Substitutions in an antibody Fv against a histidine kinase

The target is a histidine kinase from Natrialbaceae, possibly a single domain of it: MPSHSVLLVEDSEFITEHVSTALESSHGFEVNAVTTGEATRTALADDAQSFDCIVSSYELPDETGIDLAASLDDASVPFVLFTGNPLEPLVDEALSAGVSAFVSKSTHATGEMNVFANRIRLAIEAHGN

The starting Fv, with its heavy and light chains each numbered sequentially: VH: QVQLQESGPGLVKPSETLSLTCTVSGFNVGGNGWHWVRQAPGKGLEWLGVIFPAGVTRYNTPFTSRLTISVDTSKNQFSLKLSSVTAADTAVYYCARLDSDFDAHWGQGTLVTVSS VL: EIVLTQSPDFQSVTPKEKVTITCRASQSVGKHLHWYQQKPDQSPKLLIKHASTLVSGIPSRFSGSGSGTDFTLTINSLEAEDAATYYCQQHSKYPLTFGQGTKLEIK

In silico complex, binder last:
Amino acid sequence: MPSHSVLLVEDSEFITEHVSTALESSHGFEVNAVTTGEATRTALADDAQSFDCIVSSYELPDETGIDLAASLDDASVPFVLFTGNPLEPLVDEALSAGVSAFVSKSTHATGEMNVFANRIRLAIEAHGN
Amino acid sequence: QVQLQESGPGLVKPSETLSLTCTVSGFNVGGNGWHWVRQAPGKGLEWLGVIFPAGVTRYNTPFTSRLTISVDTSKNQFSLKLSSVTAADTAVYYCARLDSDFDAHWGQGTLVTVSS
Amino acid sequence: EIVLTQSPDFQSVTPKEKVTITCRASQSVGKHLHWYQQKPDQSPKLLIKHASTLVSGIPSRFSGSGSGTDFTLTINSLEAEDAATYYCQQHSKYPLTFGQGTKLEIK
């Protein structure tokens, strides 16, 4: 079965390796990582690359993940916010910016990351409607 | 609830290999990053390395030639081997589970003394 | 390697006083900095994650702030039980590193 391609936006090498190894080895995703919002936009503009889902941390070196989501006017790729910050203050702003789903770093990005992977898959499936 | 417990010999002779095992309960060992951290008597904490799913490892630079971290999913354990030890390797050794957001679980620590 | 330098190394403090501990990183770590408390003969205990997020079950007198290279742990009203050594730790770049520690004692 072809794997889904995930663009991971995260500036911590540790978090990137933890998430990438779990999503790839346990759930069959193909994960490509960048560290900034600008690098995200560059990767999405590259005709040689295609992504099924964007997964972005909230705190990035150049902007927030919510500002990044708002800057992407193409609704063809679902955007999942991946954050260690409390979600409740962010939800309304994130939804307005086009965020499709949320994943908590501390509760959903643990172990084999089953909930994380399922939310990515559900975001991809819902987008295809 | 995740629980971690270190085990292994408390005394190791110089030039030999220090070998410790961490037994994990309440969580599947094959599904996470598992860390070793040590603390020499009266000193600070030193990260040794991590093993992730599928056996991916990262080691702190001074230990790359001497350190092996491995996992045994059948026993729900992960292990540390540190070769060619000297007195400088005397420390309390901790195993730890760290999530991507550091919701950390630590073992109680085990003192390993390197002495003849 | 990112070096974390804490200040002070040691402080003797009176109960109910405000205590400030700093951690300076040799390179930016964003908000990928965490604070631990360690009491004698115990394993480290996570207090603050992502520079400012209080871990569930930790008393609200603990708080953290900062980003980039300069970080602060604050204990707003010190309790006797807070006598411990405090460490900052970064996970922005390998190898993961800790500060040298700050020991707090009660006067």
């Amino acid at each position: 079965m072809p794997s889904h391609s995930v663009l991971l936006v995260e500036d911590s090498e540790f978090i990137t390796e933890h998430v990438s190894t779990a999503l790839e080895s346990s759930h069959g995703f193909e994960v490509n990582a960048v560290t900034t919002g600008e690098a995200t936009r560059t990767a999405l503009a590259d005709d040689a690359q295609s992504f099924d889902c964007i997964v972005s941390s909230y705190e990035l070196p150049d902007e927030t993940g919510i500002d990044l989501a708002a800057s992407l006017d193409d609704a063809s790729v679902p955007f999942v916010l991946f954050t260690g910050n409390p979600l409740e203050p962010l939800v309304d702003e994130a939804l307005s910016a086009g965020v499709s789903a949320f994943v908590s770093k501390s509760t959903h990005a643990t172990g084999e990351m089953n909930v994380f992977a399922n939310r990515i898959r559900l975001a991809i499936e819902a987008h295809g409607n | 609830q995740v629980q971690l417990q270190e085990s292994g010999p408390g005394l190791v002779k110089p030039s030999e290999t220090l070998s410790l095992t961490c037994t994990v309960s309440g969580f599947n060992v094959g599904g996470n990053g598992w860390h070793w951290v040590r603390q020499a008597p009266g000193k600070g904490l030193e990260w040794l390395g991590v093993i992730f799913p599928a056996g991916v490892t990262r080691y702190n630079t001074p230990f790359t030639s001497r350190l092996t971290i491995s996992v045994d999913t059948s026993k729900n354990q992960f292990s540390l081997k540190l070769s060619s030890v000297t007195a400088a390797d005397t420390a309390v050794y901790y195993c730890a589970r760290l999530d991507s957001d550091f919701d950390a679980h630590w073992g109680q620590g085990t003192l390993v003394t390197v002495s003849s | 390697e990112i070096v974390l330098t804490q200040s002070p190394d040691f402080q003797s403090v009176t109960p109910k006083e405000k205590v400030t501990i700093t951690c300076r990183a040799s390179q930016s770590v964003g908000k990928h900095l965490h604070w631990y408390q360690q009491k004698p003969d115990q394993s480290p205990k996570l207090l603050i994650k992502h520079a400012s997020t209080l871990v569930s079950g930790i008393p609200s007198r603990f708080s953290g702030s900062g980003s980039g290279t300069d970080f602060t742990l604050t204990i707003n009203s010190l309790e006797a039980e807070d006598a411990a050594t405090y460490y900052c730790q970064q996970h922005s770049k390998y190898p993961l590193t800790f500060g040298q520690g700050t020991k707090l004692e009660i006067k």

All structures and effects here are computed, not measured, and each outcome comes from comparing how a model rates the predicted interfaces.

1. The first substitution is heavy R58K, in CDR-H2, where the arginine lies against target E17 and forms a salt bridge with it. Computed binding goes down sharply, and the starting design remains the parent sequence. The model cannot place the variant reliably, so there are no new contacts to inspect. Since lysine keeps the positive charge, the likely loss is the reach and hydrogen-bonding geometry of arginine's guanidinium group.

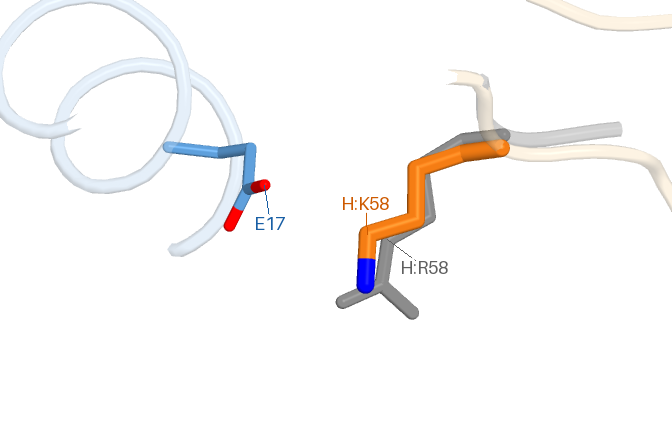
Heavy R58K beside target E17, with the old side chain in gray, the new one in orange and the target in blue. Only one of the repeated predictions is pictured each time, with dashes for its possible hydrogen bonds; the text goes by what most predictions agree on, which may be fewer bonds.

2. Next comes heavy F27M+S100V. In CDR-H1, F27 rests on target G111, while S100 in CDR-H3 touches target I15 and hydrogen-bonds to the backbone of target A109. The modelled interface improves greatly, and this variant becomes the parent sequence. M27 makes no consistent contact, and V100 gives up the hydrogen bond while fitting against target I15, H18 and K105. Added nonpolar contact could help, but this step cannot separate the two substitutions.

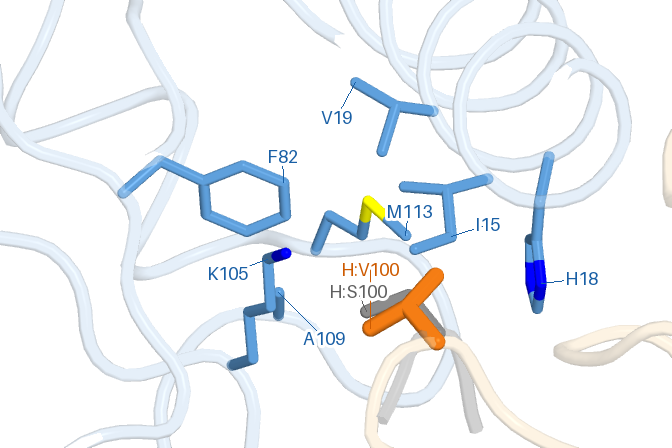
Heavy S100V among target I15, H18, V19, F82, K105, A109 and M113.

3. Heavy R58H+L98N changes the salt-bridge partner of target E17 and a CDR-H3 leucine that only grazes target F14 and H18. By the model, the variant is less likely to bind, and it is dropped. N98 meets target F14, but H58 hardly reaches target E17, and light Y94 loses its hydrogen bond and packing with that glutamate too. Histidine is shorter than arginine and mostly neutral, so the missing salt bridge is a plausible cause, though a polar asparagine beside an aromatic ring may also cost something.

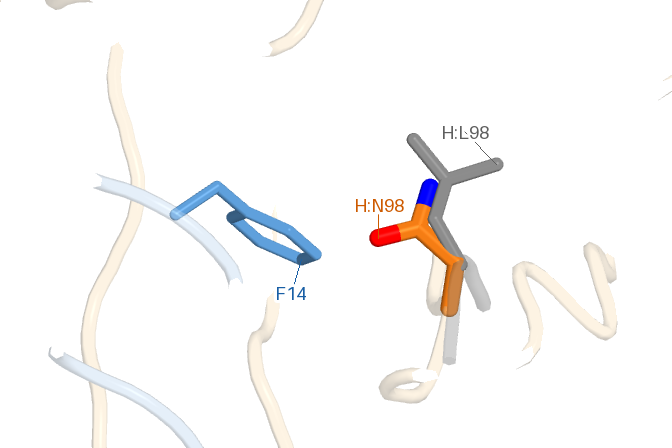
Heavy L98N beside target F14.

4. Light Y94F removes a hydroxyl from CDR-L3. The tyrosine lies against target E13, F14 and E17, hydrogen-bonding to E13 through its backbone and to E17 through its side chain. Computed binding goes up, and F94 joins the parent sequence. The ring keeps its packing and the backbone bond survives, while heavy P53 gains contact with target A22. The lost bond to target E17 may not have repaid the cost of taking the hydroxyl out of water, especially as heavy R58 already pairs with that carboxylate.

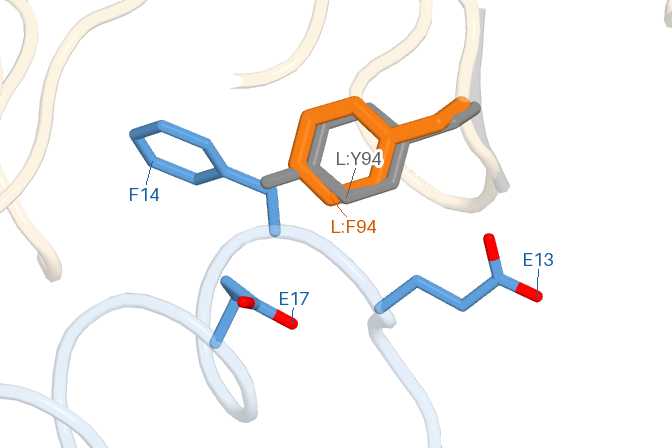
Light Y94F with target E13, F14 and E17.

5. Light K93Y replaces the neighbouring lysine, which in the parent sequence leans on target E13. The modelled interface is about as good as before, so K93 stays. Tyrosine leans on the same glutamate, suggesting that a positive charge is not essential here and that a ring adds little.

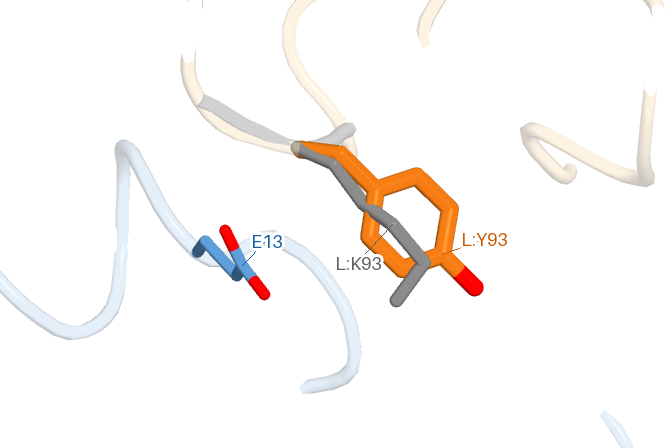
Light K93Y beside target E13.

6. This step combines heavy V100T+D101G with light S92K+F94Y. Heavy V100 touches target I15, H18, F82 and K105, and heavy D101 touches target K105 and S106. Both light residues bond to target E13 through their backbones, and F94 also covers target E13, F14 and E17. The model finds the variant far less likely to bind, and nothing is kept. T100 bonds to the backbone of target A109 but leaves target F82 and K105, while G101 only brushes the surface. K92 adds contact with target D11, and Y94 regains its bond to target E17. Undoing step 4 probably explains part of the loss, and thinner CDR-H3 packing may add to it.

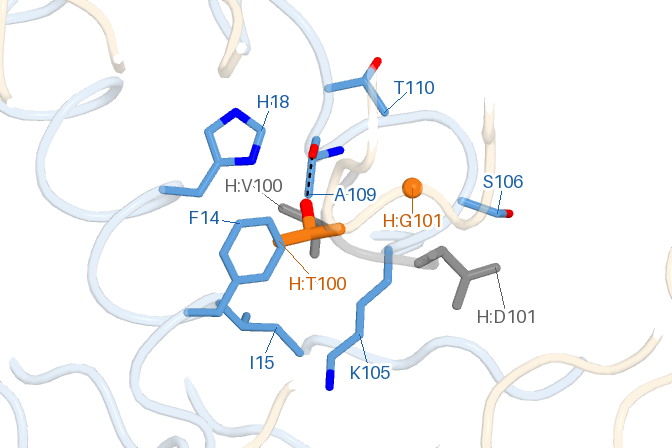
Heavy V100T+D101G with target F14, I15, H18, K105, S106, A109 and T110.

7. Heavy G31H adds a side chain in CDR-H1, where glycine skims target H18, G111 and E112. Computed binding holds about level, and the parent sequence is unchanged. H31 settles against target G111 and E112, but heavy P53 loses contact with target A22, so the gain and loss may offset each other.

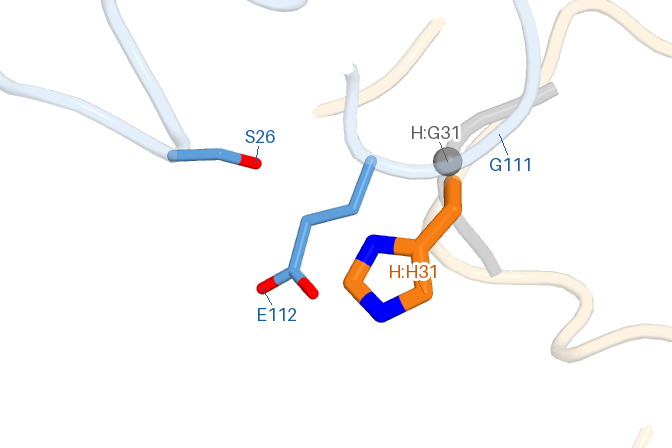
Heavy G31H with target S26, G111 and E112.

8. Light H32Q alters a CDR-L1 histidine that hydrogen-bonds to target D11 and rests on target S12. The modelled interface deteriorates, so the histidine is retained. Q32 still touches target S12 but makes no bond to target D11. Although glutamine can donate hydrogen bonds, the more rigid imidazole ring probably holds its donor in a better place for this aspartate.

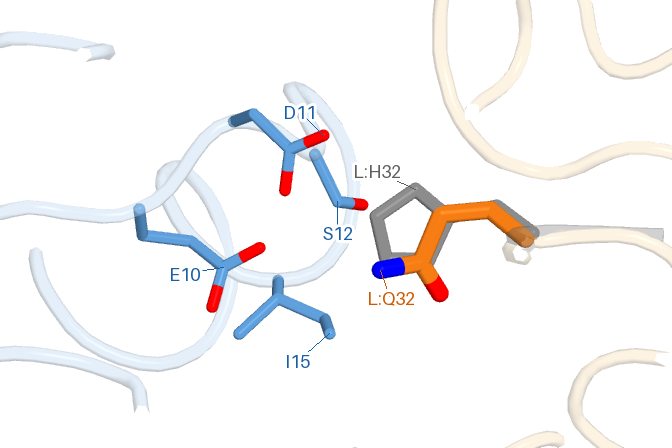
Light H32Q with target E10, D11, S12 and I15.

9. Heavy F52H+P53Q+L98V is paired with light S92H. In CDR-H2, F52 covers target F14, E17, H18 and T21, and P53 touches target T21 and A22. Heavy L98 grazes target F14, and light S92 shares a backbone hydrogen bond with target E13. By the model, the variant is about as likely to bind as the parent sequence, and it is not adopted. H52 trades contact with target F14 for hydrogen bonds to target E17 and H18. Q53 leaves target T21 and bonds to the backbone of target G111, V98 meets target F14, and H92 adds a bond to the backbone of target D11. The new polar contacts may do little more than replace bonds to water.

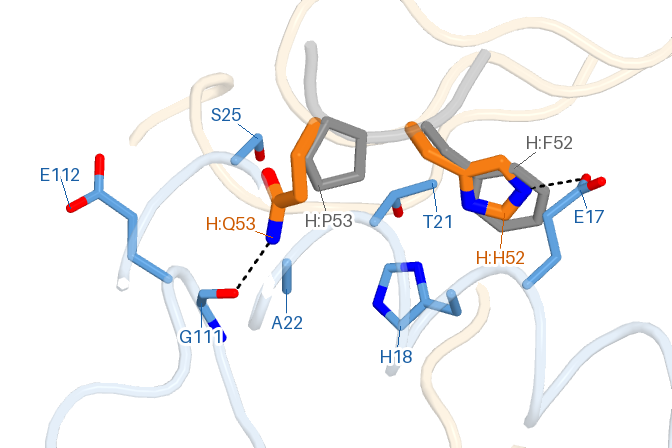
Heavy F52H+P53Q with target E17, H18, T21, A22, S25, G111 and E112.

10. Heavy V100S restores the starting serine where valine contacts target I15, H18, F82 and K105. Computed binding scarcely moves, and V100 stays. S100 only brushes target K105, heavy D101 loses its packing on target K105 and S106, and light F94 leaves target E17. In apparent compensation, heavy G31 and N32 form hydrogen bonds to target H18 and G111 respectively, and heavy P53 reaches target H18. Valine is therefore dispensable in this background, which cautions against crediting it alone for step 2.

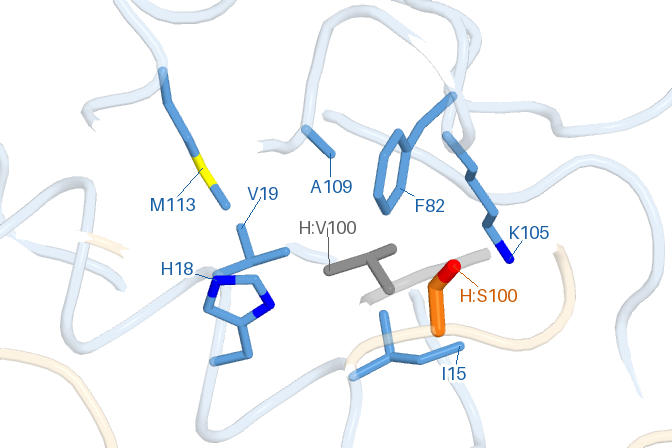
Heavy V100S among target I15, H18, V19, F82, K105, A109 and M113.

11. Heavy G31S puts a small polar residue in place of the glycine that skims target H18, G111 and E112. The modelled interface neither improves nor deteriorates appreciably, and glycine remains. Like histidine in step 7, serine gains contact with target G111 and E112 as heavy P53 loses target A22. The same result from such different side chains suggests that filling this spot offers little net benefit.

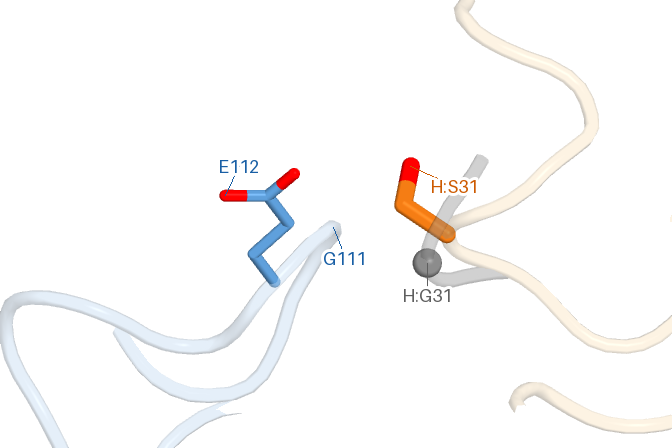
Heavy G31S with target G111 and E112.

12. Heavy R58H is now joined by light F94Y. R58 supplies the salt bridge to target E17, and F94 lies across target E13, F14 and E17. Computed binding goes down steeply, leaving the parent sequence as it is. H58 makes only marginal contact with target E17, and Y94 neither packs against it nor bonds to it, although its other contacts persist. As in step 3, the likely problem is a loosened hold on this glutamate, here compounded by giving up the gain of step 4.

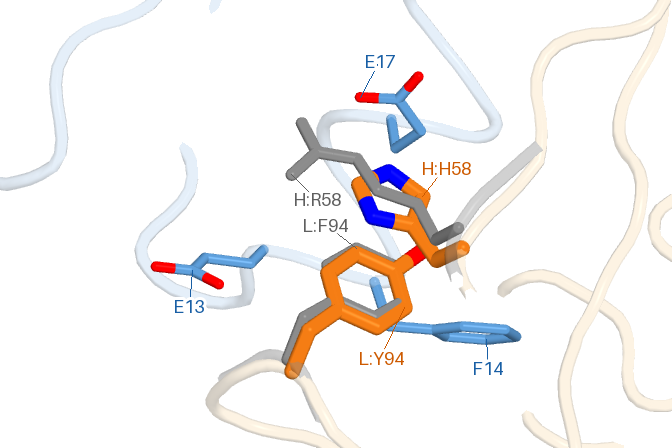
Light F94Y and heavy R58H with target E13, F14 and E17.

13. Heavy G33A+A54G+L98V comes with light H91S. Heavy G33, A54 and L98 make only glancing contact with target H18, S25 and F14 respectively. Light H91 touches target F14 and bonds through its backbone to target S12. The variant is more likely to bind, by the model, and becomes the parent sequence. A33 now sits against target H18 and V98 against target F14, while G54 and S91 keep their predecessors' contacts. Heavy P53, V100 and F102 also gain contact with target H18, V19 and F14 respectively. A closer fit around the target helix is a reasonable explanation, but no single substitution can take the credit.

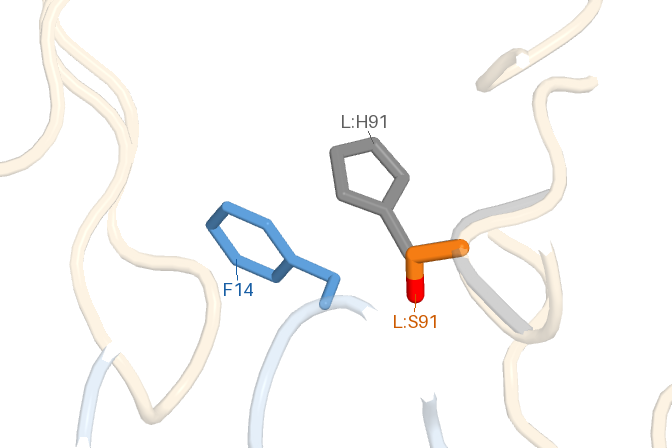
Light H91S beside target F14.

14. Heavy V56T+V98F changes two valines, V56 against target E17 and T21, and V98 against target F14. There is little change in computed binding, and both valines stay. T56 only grazes its former partners, and F98 contacts target F14 while light L96 loses it. The larger ring may simply redistribute the packing around an already well-covered residue.

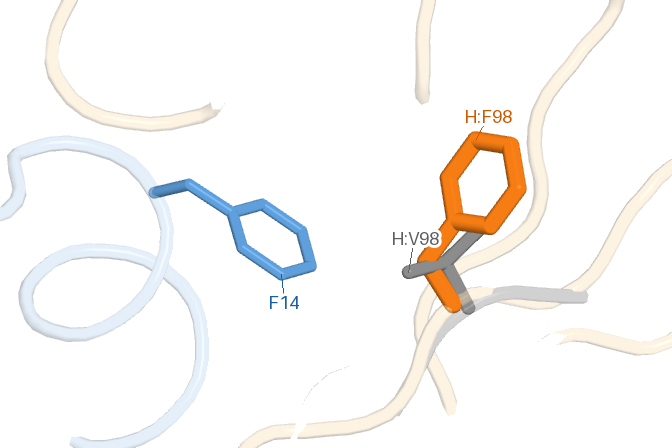
Heavy V98F beside target F14.

15. This step makes heavy R58L+V100Y+F102L and light F94R. Heavy R58 pairs with target E17, V100 touches target I15, H18, V19, F82 and K105, and F102 rests on target F14. Light F94 spans target E13, F14 and E17. The modelled interface deteriorates, and the variant is set aside. R94 forms a salt bridge with target E13, but the one to target E17 is gone. Y100 touches target F14, I15 and H18, and L102 moves to target K105 and S106. Target F14 also gains heavy W47 and L58 as neighbours while losing heavy H35, F52 and V98. The pose appears to shift, with new contacts that probably fail to make up for the old ones.

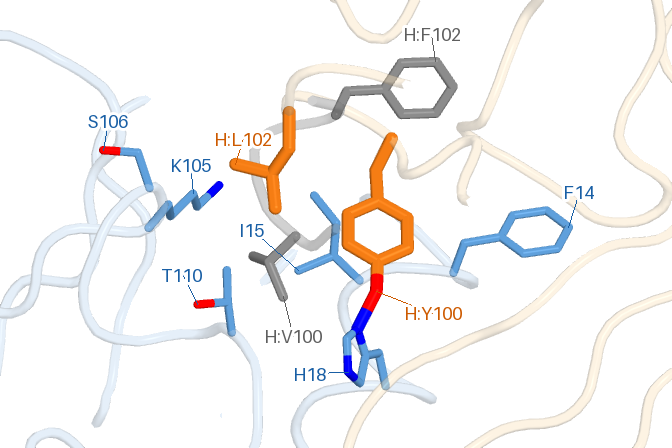
Heavy V100Y+F102L with target F14, I15, H18, K105, S106 and T110, the old binder overlaid on the new pose.

The best design of the series is that of step 13, which the model finds far more likely to bind than the start. It carries heavy F27M+G33A+A54G+L98V+S100V and light H91S+Y94F.

Its sequence: VH: QVQLQESGPGLVKPSETLSLTCTVSGMNVGGNAWHWVRQAPGKGLEWLGVIFPGGVTRYNTPFTSRLTISVDTSKNQFSLKLSSVTAADTAVYYCARVDVDFDAHWGQGTLVTVSS VL: EIVLTQSPDFQSVTPKEKVTITCRASQSVGKHLHWYQQKPDQSPKLLIKHASTLVSGIPSRFSGSGSGTDFTLTINSLEAEDAATYYCQQSSKFPLTFGQGTKLEIK

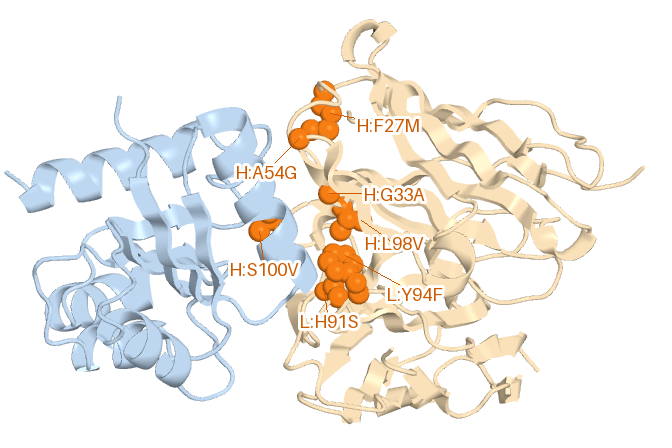
The whole final complex, with the target in pale blue, the binder in pale orange and the side chains that differ from the start as orange spheres.

The predictions favor a close, largely nonpolar fit around the target helix bearing F14, E17 and H18. Target F14 is surrounded by heavy H35, F52, V98 and F102 and light S91, F94 and L96, with phenylalanine preferred to tyrosine at light 94. Compact side chains at heavy 33, 53 and 100 meet target H18, although none is shown to be required on its own and serine is tolerated at heavy 100.

Around this core, the predictions favor well-placed polar partners for the target's acidic residues: arginine at heavy 58 for E17, and histidine at light 32 for D11. The best design also pairs light K31 with target E59 and holds target S12 and E13 through the CDR-L3 backbone. Side chains at heavy 31, a ring at light 93 and the variant with extra CDR-H2 hydrogen bonds bring no clear computed gain. The changes to avoid are replacing heavy R58, even with lysine, losing the bond from light H32, and restoring the hydroxyl at light 94. Removing the side chain of heavy D101 is also suspect, though it is tested only in combination.